The target is the ribonuclease P protein component from Flavobacteriaceae.

Target sequence: MKLTYNKTEKLKSKKEIEALFLKGKSVSAWPLRLVYLKNEKTNKVGVSVSKRNFKLAVDRIRIKRLLREAYRLNKTFLKDNNIEGFSFMILYNNKEMPDFNLINSKVKTLFTKFNDQNSKVKE

Starting nanobody (VHH) binder, numbered sequentially along the chain: QLQLVESGGGLVQAGGSMRLSCAASGFISKYLVGWHRQAPGKQRELVAKILGSSTYYDDSVKGRFTISRDNTKNTVYLQMNSLKVEDTAVYYCAARLYSDGGFEPYWGQGTQVTVSS

Predicted starting complex, target first:
Amino acid sequence: MKLTYNKTEKLKSKKEIEALFLKGKSVSAWPLRLVYLKNEKTNKVGVSVSKRNFKLAVDRIRIKRLLREAYRLNKTFLKDNNIEGFSFMILYNNKEMPDFNLINSKVKTLFTKFNDQNSKVKE
Amino acid sequence: QLQLVESGGGLVQAGGSMRLSCAASGFISKYLVGWHRQAPGKQRELVAKILGSSTYYDDSVKGRFTISRDNTKNTVYLQMNSLKVEDTAVYYCAARLYSDGGFEPYWGQGTQVTVSS
Repeated sequence: MKLTYNKTEKLKSKKEIEALFLKGKSVSAWPLRLVYLKNEKTNKVGVSVSKRNFKLAVDRIRIKRLLREAYRLNKTFLKDNNIEGFSFMILYNNKEMPDFNLINSKVKTLFTKFNDQNSKVKE
Repeated sequence: QLQLVESGGGLVQAGGSMRLSCAASGFISKYLVGWHRQAPGKQRELVAKILGSSTYYDDSVKGRFTISRDNTKNTVYLQMNSLKVEDTAVYYCAARLYSDGGFEPYWGQGTQVTVSS
């Protein structure tokens, strides 16, 4: 089992990110939101923290690291449920600094909700 | 910081048309702007979005509603044609600045649209 977050898994293209937010759907598990869109490639995941809620870059970097770590620990859920070819953005929307246990729990909830919405529609 | 004010709602007969406006307090040209609606007893749902010249519509309104932007007036419009009773809702404008890290939207206060049979 690979618990990495490789460059090929990172959602960085401006065009792909724009398409994600224009056309994507979402699920919520406060304080997180998952935005997703089928991309016909491999799974790509980005993370985001609001500059409005966290003005110091060091705080945003710390939260982004927590989000990436939670993704790495939970990415096998995607493989185990035959989830392929999606662009994802994981958003942190609260103003308070989170701990890892909160982030990890909510990432699991987001992936479960994503799978529930997409397993019944996908044929 | 960005303030959004919706207007143009009211009462209209089924089959009629109405145009909603979302006026922004600042430059809106780089924002992803969306219209959402909330009917009584239901959750808020997306209706349409615009980013630059690109648009997206929920299937329930595709072909009937048109979202557009006037950057000189910092205003986004929702033209609603062939209105149905089920389009009755409070309509909300939402704007988010698409950038690395800032995706939570600013919301307006909403405008009521009531479609009578």

Every structure and outcome described here was predicted by computation, not measured.

## Design 1: Asp100 to Gln

Asp100, in the binder's CDR3 loop, only grazed target Lys51. Swapping it for Gln was predicted to be neutral, so the starting nanobody remained the parent sequence, the best so far and the basis for the next swap. Gln100 formed a backbone-to-backbone hydrogen bond with Lys51, which brought no evident advantage.

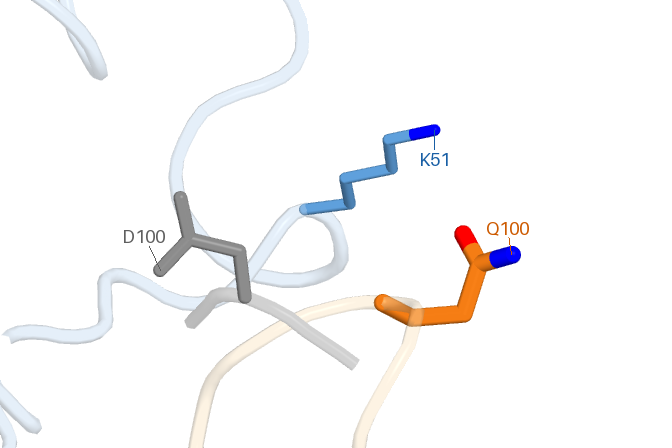
Asp100 to Gln beside target Lys51, with the old binder laid onto the new pose (old side chain gray, new one orange, target residues blue). Throughout, dashed lines are the polar contacts of just the one model drawn; the description keeps to bonds found in a majority of the models.

## Design 2: Lys49 to Ile

In the binder's CDR2, Lys49 lay against target Leu22 and hydrogen-bonded to the backbone of Phe21 and Leu22. The Ile design scored below the parent sequence. It yielded no reliable model of the complex, but the likely cost was those hydrogen bonds, which a hydrocarbon side chain cannot make.

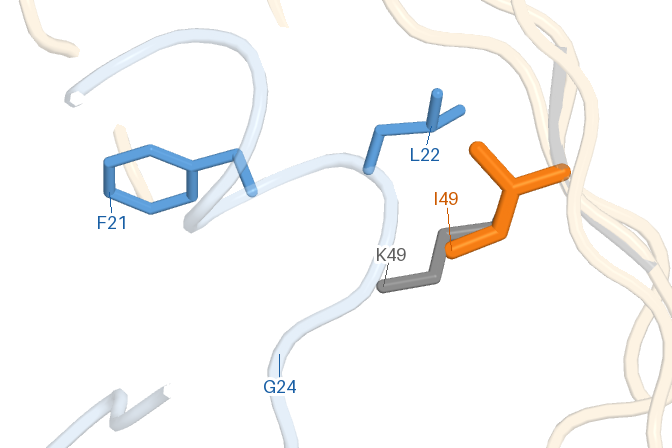
Lys49 to Ile, laid onto the parent pose near target Phe21, Leu22 and Gly24.

## Design 3: Lys49 to Met

The same lysine, with its bonds to the target backbone, was next swapped for Met. This was also predicted to be deleterious, and the binder's placement was again uncertain. Met is long and flexible like Lys, so the two designs together suggested that the charged amino group mattered more than shape alone.

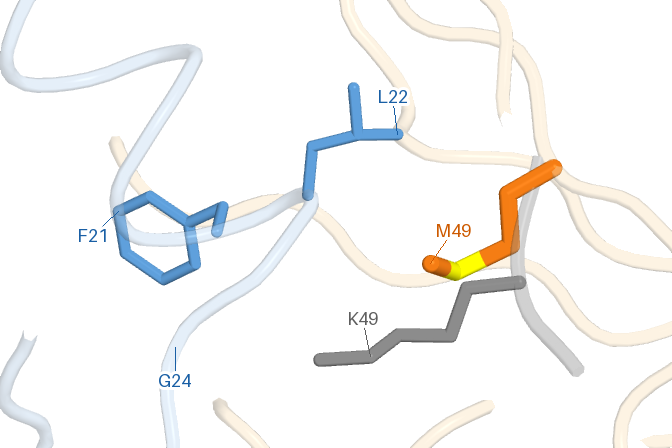
Lys49 to Met, with target Phe21, Leu22 and Gly24.

## Design 4: Ile50 to Trp

Binder Ile50, also in CDR2, made only glancing contact with target Leu22. With Trp there, the design scored below the parent sequence. No dependable pose was available to explain why, though the bulky ring may have disturbed the binder's own packing next to Lys49.

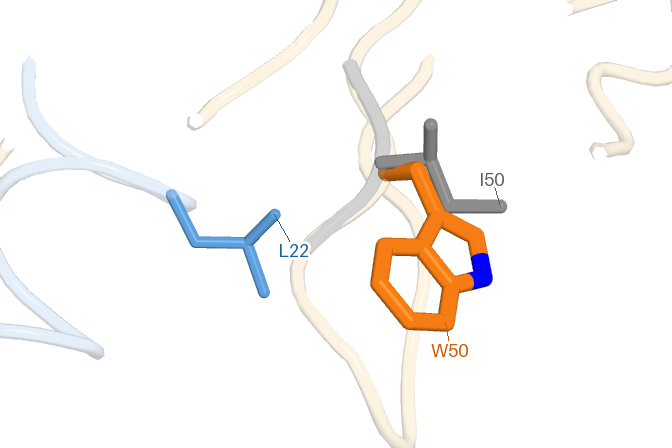
Ile50 to Trp, superimposed on the parent pose beside target Leu22.

## Design 5: Glu104 to Tyr

Glu104 in CDR3 rested against target Arg52, forming both a salt bridge and a hydrogen bond from its own backbone. The swap to Tyr was predicted to be deleterious. The new contacts could not be modelled with confidence, but removing a negative charge next to an arginine was a plausible cause.

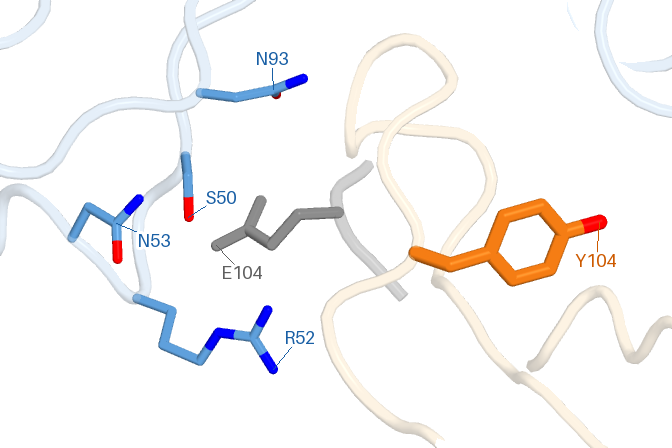
Glu104 to Tyr, laid onto the parent pose among target Ser50, Arg52, Asn53 and Asn93.

## Design 6: Leu32 to Ile

Leu32 in CDR1 sat against Phe21, on a target helix. Its isomer Ile scored level with the parent sequence and was not kept. Ile32 still met Phe21, although binder Phe103 lost its contact with that ring. Either aliphatic shape seemed adequate for this hydrophobic patch.

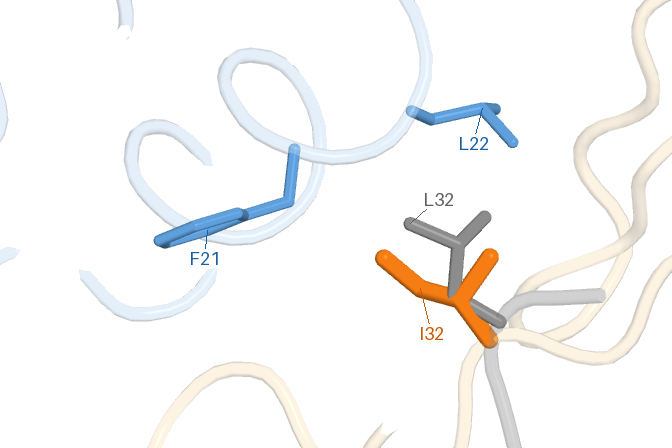
Leu32 to Ile, with target Phe21 and Leu22.

## Design 7: Gly102 to Met

Gly102 in CDR3 lightly brushed target Ser50 and Ser48. Giving it a Met side chain was predicted to be neutral, and the parent sequence stood. Met102 leaned on target Arg52, suggesting that there was room for a side chain but little reward for a nonpolar one.

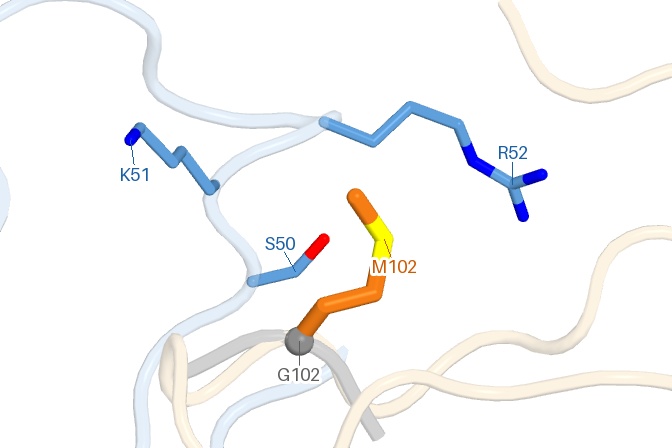
Gly102 to Met, near target Ser50, Lys51 and Arg52.

## Design 8: Phe103 to Lys

The ring of Phe103 in CDR3 nestled against target Phe21 and Leu91. The Lys design scored below the parent sequence and could not be placed reliably. The swap probably removed useful hydrophobic packing, while adding positive charge near a target already rich in Lys and Arg.

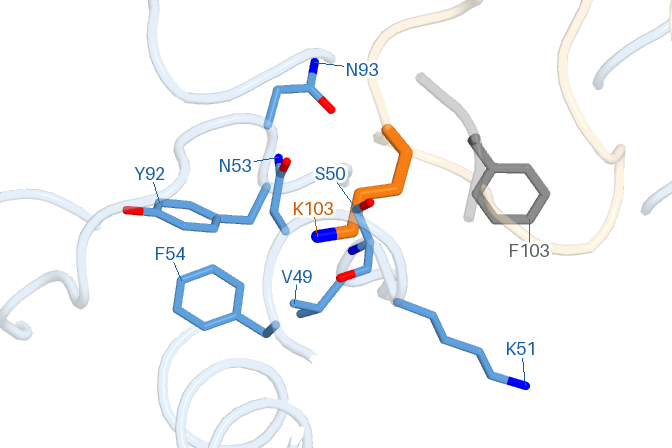
Phe103 to Lys, overlaid on the parent pose with target residues including Val49, Ser50, Lys51 and Tyr92.

## Design 9: Thr55 to Ile

Thr55 in CDR2 was just within reach of target Leu22. The swap to Ile was predicted to be neutral and was set aside. Ile55 made the same marginal contact, so its added hydrophobic surface presumably went unused.

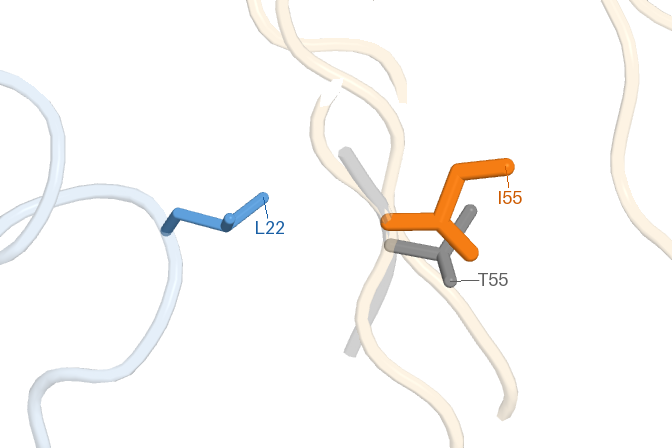
Thr55 to Ile, beside target Leu22.

## Design 10: Pro105 to Glu

Pro105 in CDR3 had scant contact with target Arg52. With Glu in its place, the design scored far above the parent sequence and replaced it.

Glu105 formed a salt bridge with target Arg33, and the binder shifted its pose. The backbones of binder Asp100 and Gly101 gained hydrogen bonds to target Lys64 and Arg60, respectively. In exchange, binder Phe103 left target Phe21, binder Glu104 lost its backbone bond to Arg52, and binder Arg96 came close to the like charge of Arg33. The gain could have come from the salt bridge, from freeing the loop of proline's constraint, or from the new pose as a whole.

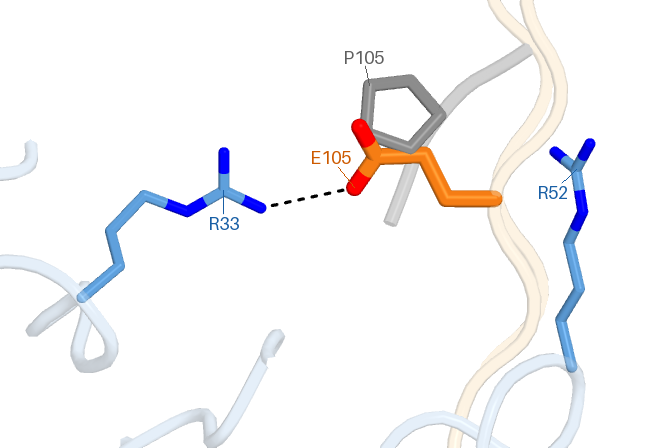
Pro105 to Glu, with target Arg33 and Arg52.

## Design 11: Gly102 to Gln

In the shifted pose, binder Gly102 skimmed target Ser48, Val49 and Lys51. Swapping it for Gln was predicted to be neutral, so Gly stayed. Gln102 lay along target Lys51 and Arg60, hydrogen-bonded to Arg60, and bonded through its backbone to Ser48. Binder Gly101 gained a backbone bond with Val49, but the bonds from binder Asp100 and Gly101 to target Lys64 and Arg60 disappeared. Gains and losses may have cancelled.

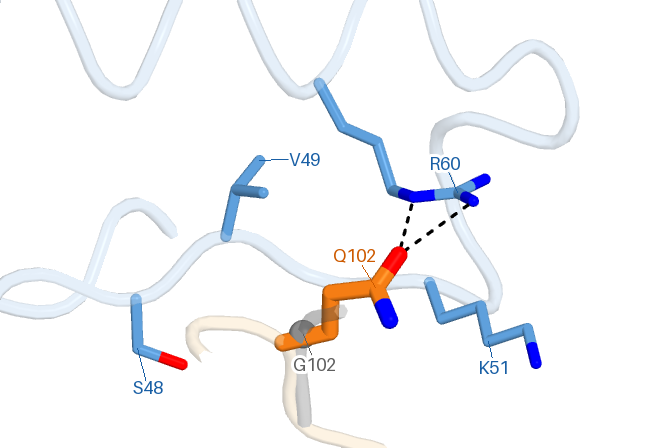
Gly102 to Gln, among target Ser48, Val49, Lys51 and Arg60.

## Design 12: Gly102 to Asp

The same glycine, loosely adjoining target Ser48, Val49 and Lys51, was then swapped for Asp. This was predicted to be beneficial, and Asp102 joined Glu105 in the parent sequence.

Like Gln, Asp102 packed against target Lys51 and Arg60 and brought much the same exchange of backbone bonds. It also formed salt bridges with target Arg60 and Lys64. Since uncharged Gln had made no difference, nor had Met in the earlier pose, negative charge was the likeliest source of the gain.

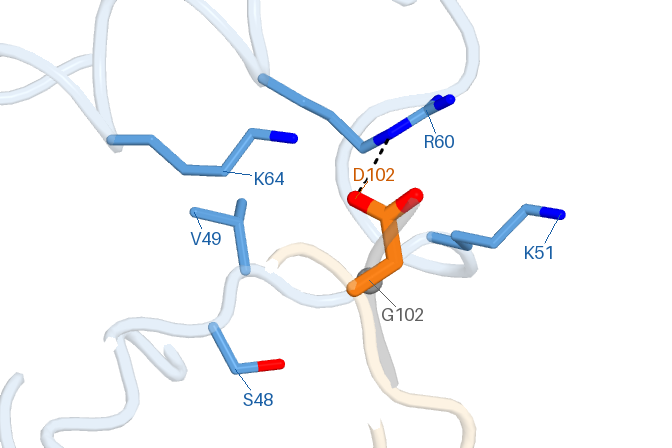
Gly102 to Asp, among target Ser48, Val49, Lys51, Arg60 and Lys64.

## Design 13: Asp100 to Ile

By now the side chain of binder Asp100 was hydrogen-bonded to the backbone of target Val47. The Ile design scored below the parent sequence. Ile100 touched target Lys12 instead, and binder Tyr98 lost contact with target Leu91. Gln had been tolerated here, albeit before the pose shifted, so the position appeared to prefer a polar side chain.

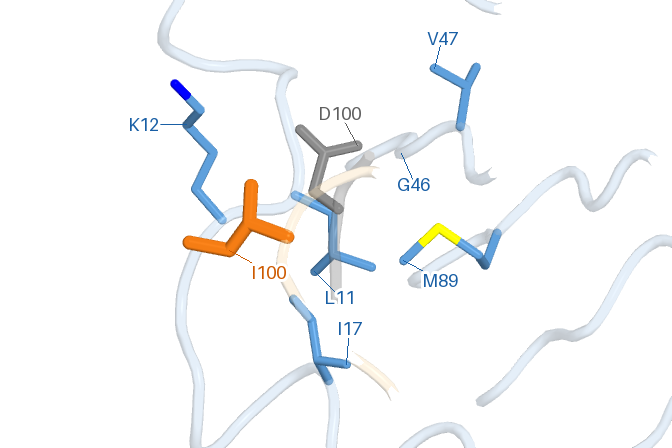
Asp100 to Ile, with target residues including Lys12, Ile17 and Val47.

## Design 14: Tyr98 to His

Tyr98 in CDR3 pressed against target Phe21 and Leu91. His scored about even with the parent sequence and was not adopted. His98 contacted target Ile17, Phe21 and Met89 and hydrogen-bonded to Ser48. A smaller aromatic ring could apparently serve this largely hydrophobic patch about as well.

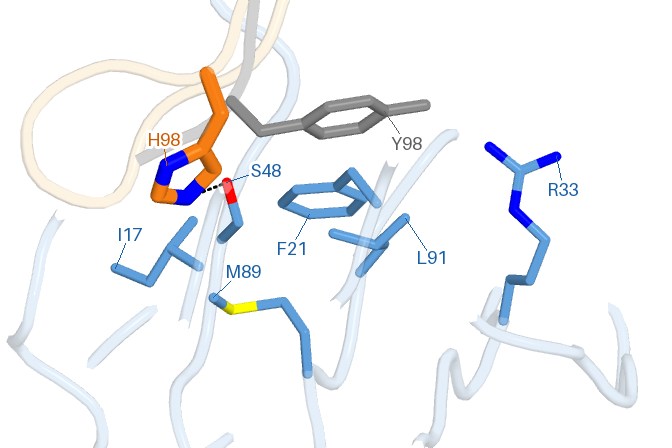
Tyr98 to His, with target Ile17, Phe21, Arg33, Ser48, Met89 and Leu91.

## Design 15: Tyr98 to Arg

Binder Tyr98, still resting on target Phe21 and Leu91, was next swapped for Arg. The swap was predicted to be strongly deleterious. Arg98 reached target Ile17 and Phe21, but binder Phe103 lost its backbone bond to target Ser48 and its packing against Tyr92. Given that His was tolerated, the likely trouble was trading a ring for a positive charge on a nonpolar patch near target Arg33.

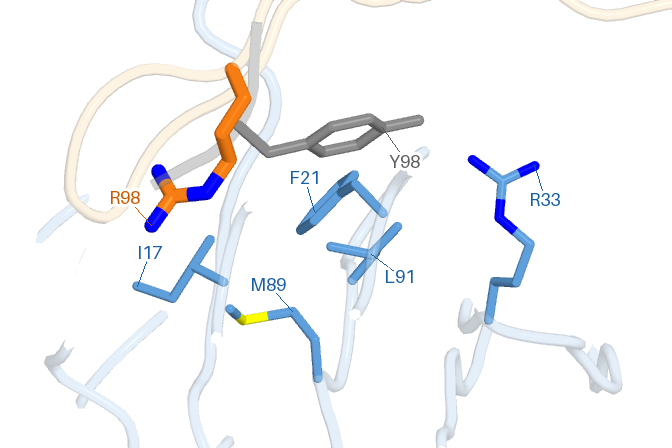
Tyr98 to Arg, with target Ile17, Phe21, Arg33, Met89 and Leu91.

## Design 16: Arg96 to Phe

Arg96 in CDR3 sat close to target Arg33, one positive charge beside another. The Phe design scored far above the parent sequence, and the swap was carried forward.

Phe96 packed against target Phe21, while binder Tyr98 traded target Leu91 for Ile17, Ser48 and Met89. Hydrogen bonds from binder Lys49 to target Leu22 and from binder Asp102 to target Ser48 were lost. The swap probably both relieved repulsion and extended the hydrophobic cluster, though this design could not separate the two effects.

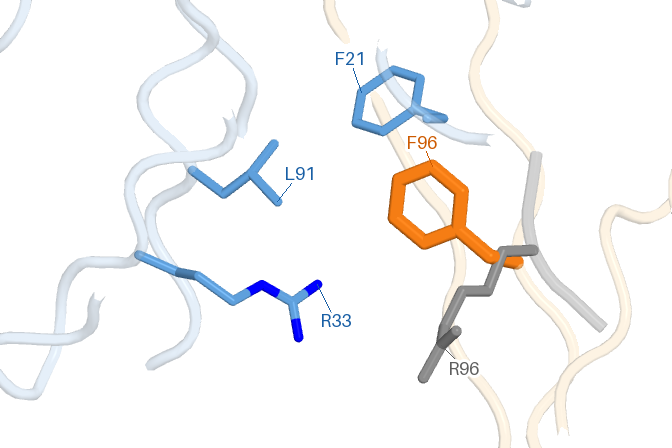
Arg96 to Phe, near target Phe21, Arg33 and Leu91.

## Design 17: Glu105 to Arg

Binder Glu105 held a salt bridge with target Arg33 and a backbone hydrogen bond to target Arg52. Reversing its charge with Arg was predicted to be neutral, and Glu was retained. Arg105 kept only the backbone bond. The salt bridge thus looked dispensable, at least with Phe96 present, hinting that the earlier gain here had owed much to removing proline.

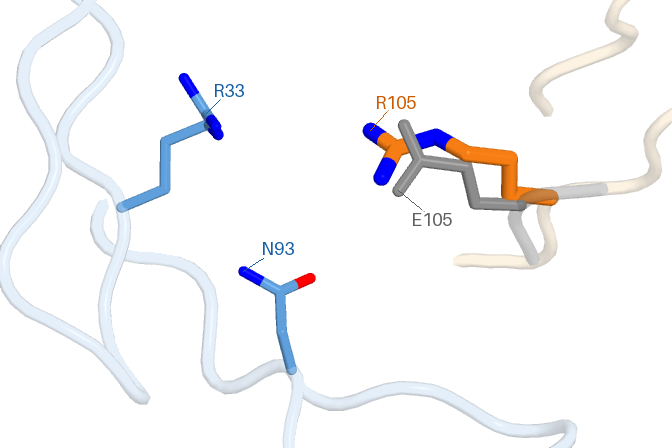
Glu105 to Arg, with target Arg33 and Asn93.

## The final design and what the predictions favored

The best design was Design 16, which combined Pro105 to Glu, Gly102 to Asp and Arg96 to Phe, all in CDR3. It scored far above the starting nanobody, and its interface was predicted with confidence.

Final sequence: QLQLVESGGGLVQAGGSMRLSCAASGFISKYLVGWHRQAPGKQRELVAKILGSSTYYDDSVKGRFTISRDNTKNTVYLQMNSLKVEDTAVYYCAAFLYSDGDFEEYWGQGTQVTVSS

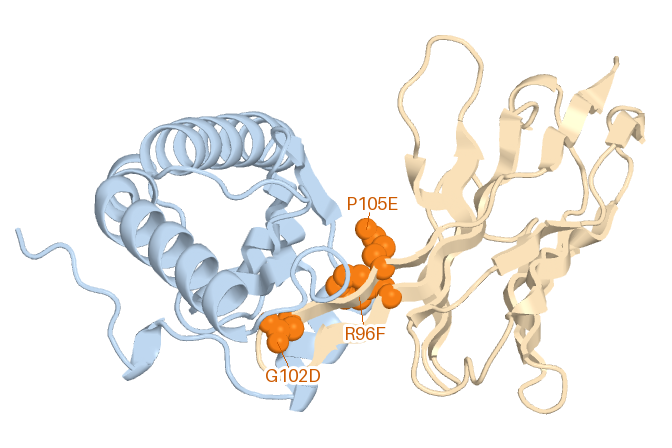
The whole final complex, with the target pale blue, the binder pale orange and the side chains that differ from the start as orange spheres.

Around target Phe21 and Leu22, the predictions favored hydrophobic and aromatic side chains: Leu or Ile at binder position 32, Phe at 96, and a ring such as Tyr or His at 98. Binder Leu51 and Tyr56 added packing along the same helix. Position 49 did best with Lys, which could hydrogen-bond to the target backbone.

Along the target strand from Ser48 to Ser50 and the loop after it, the modelled interface rested on backbone hydrogen bonds from binder Gly101 and Phe103, with Phe103 also packing against target Leu91 and Tyr92. The predictions favored Asp at binder position 102, facing target Arg60 and Lys64, and a polar residue at 100. At 105, replacing proline seemed to matter more than the charge installed.

The predictions argued against positive side chains at binder positions 96, 98 and 103, nonpolar ones at 49 and 100, and, in the starting pose, Trp at 50 or Tyr in place of Glu104.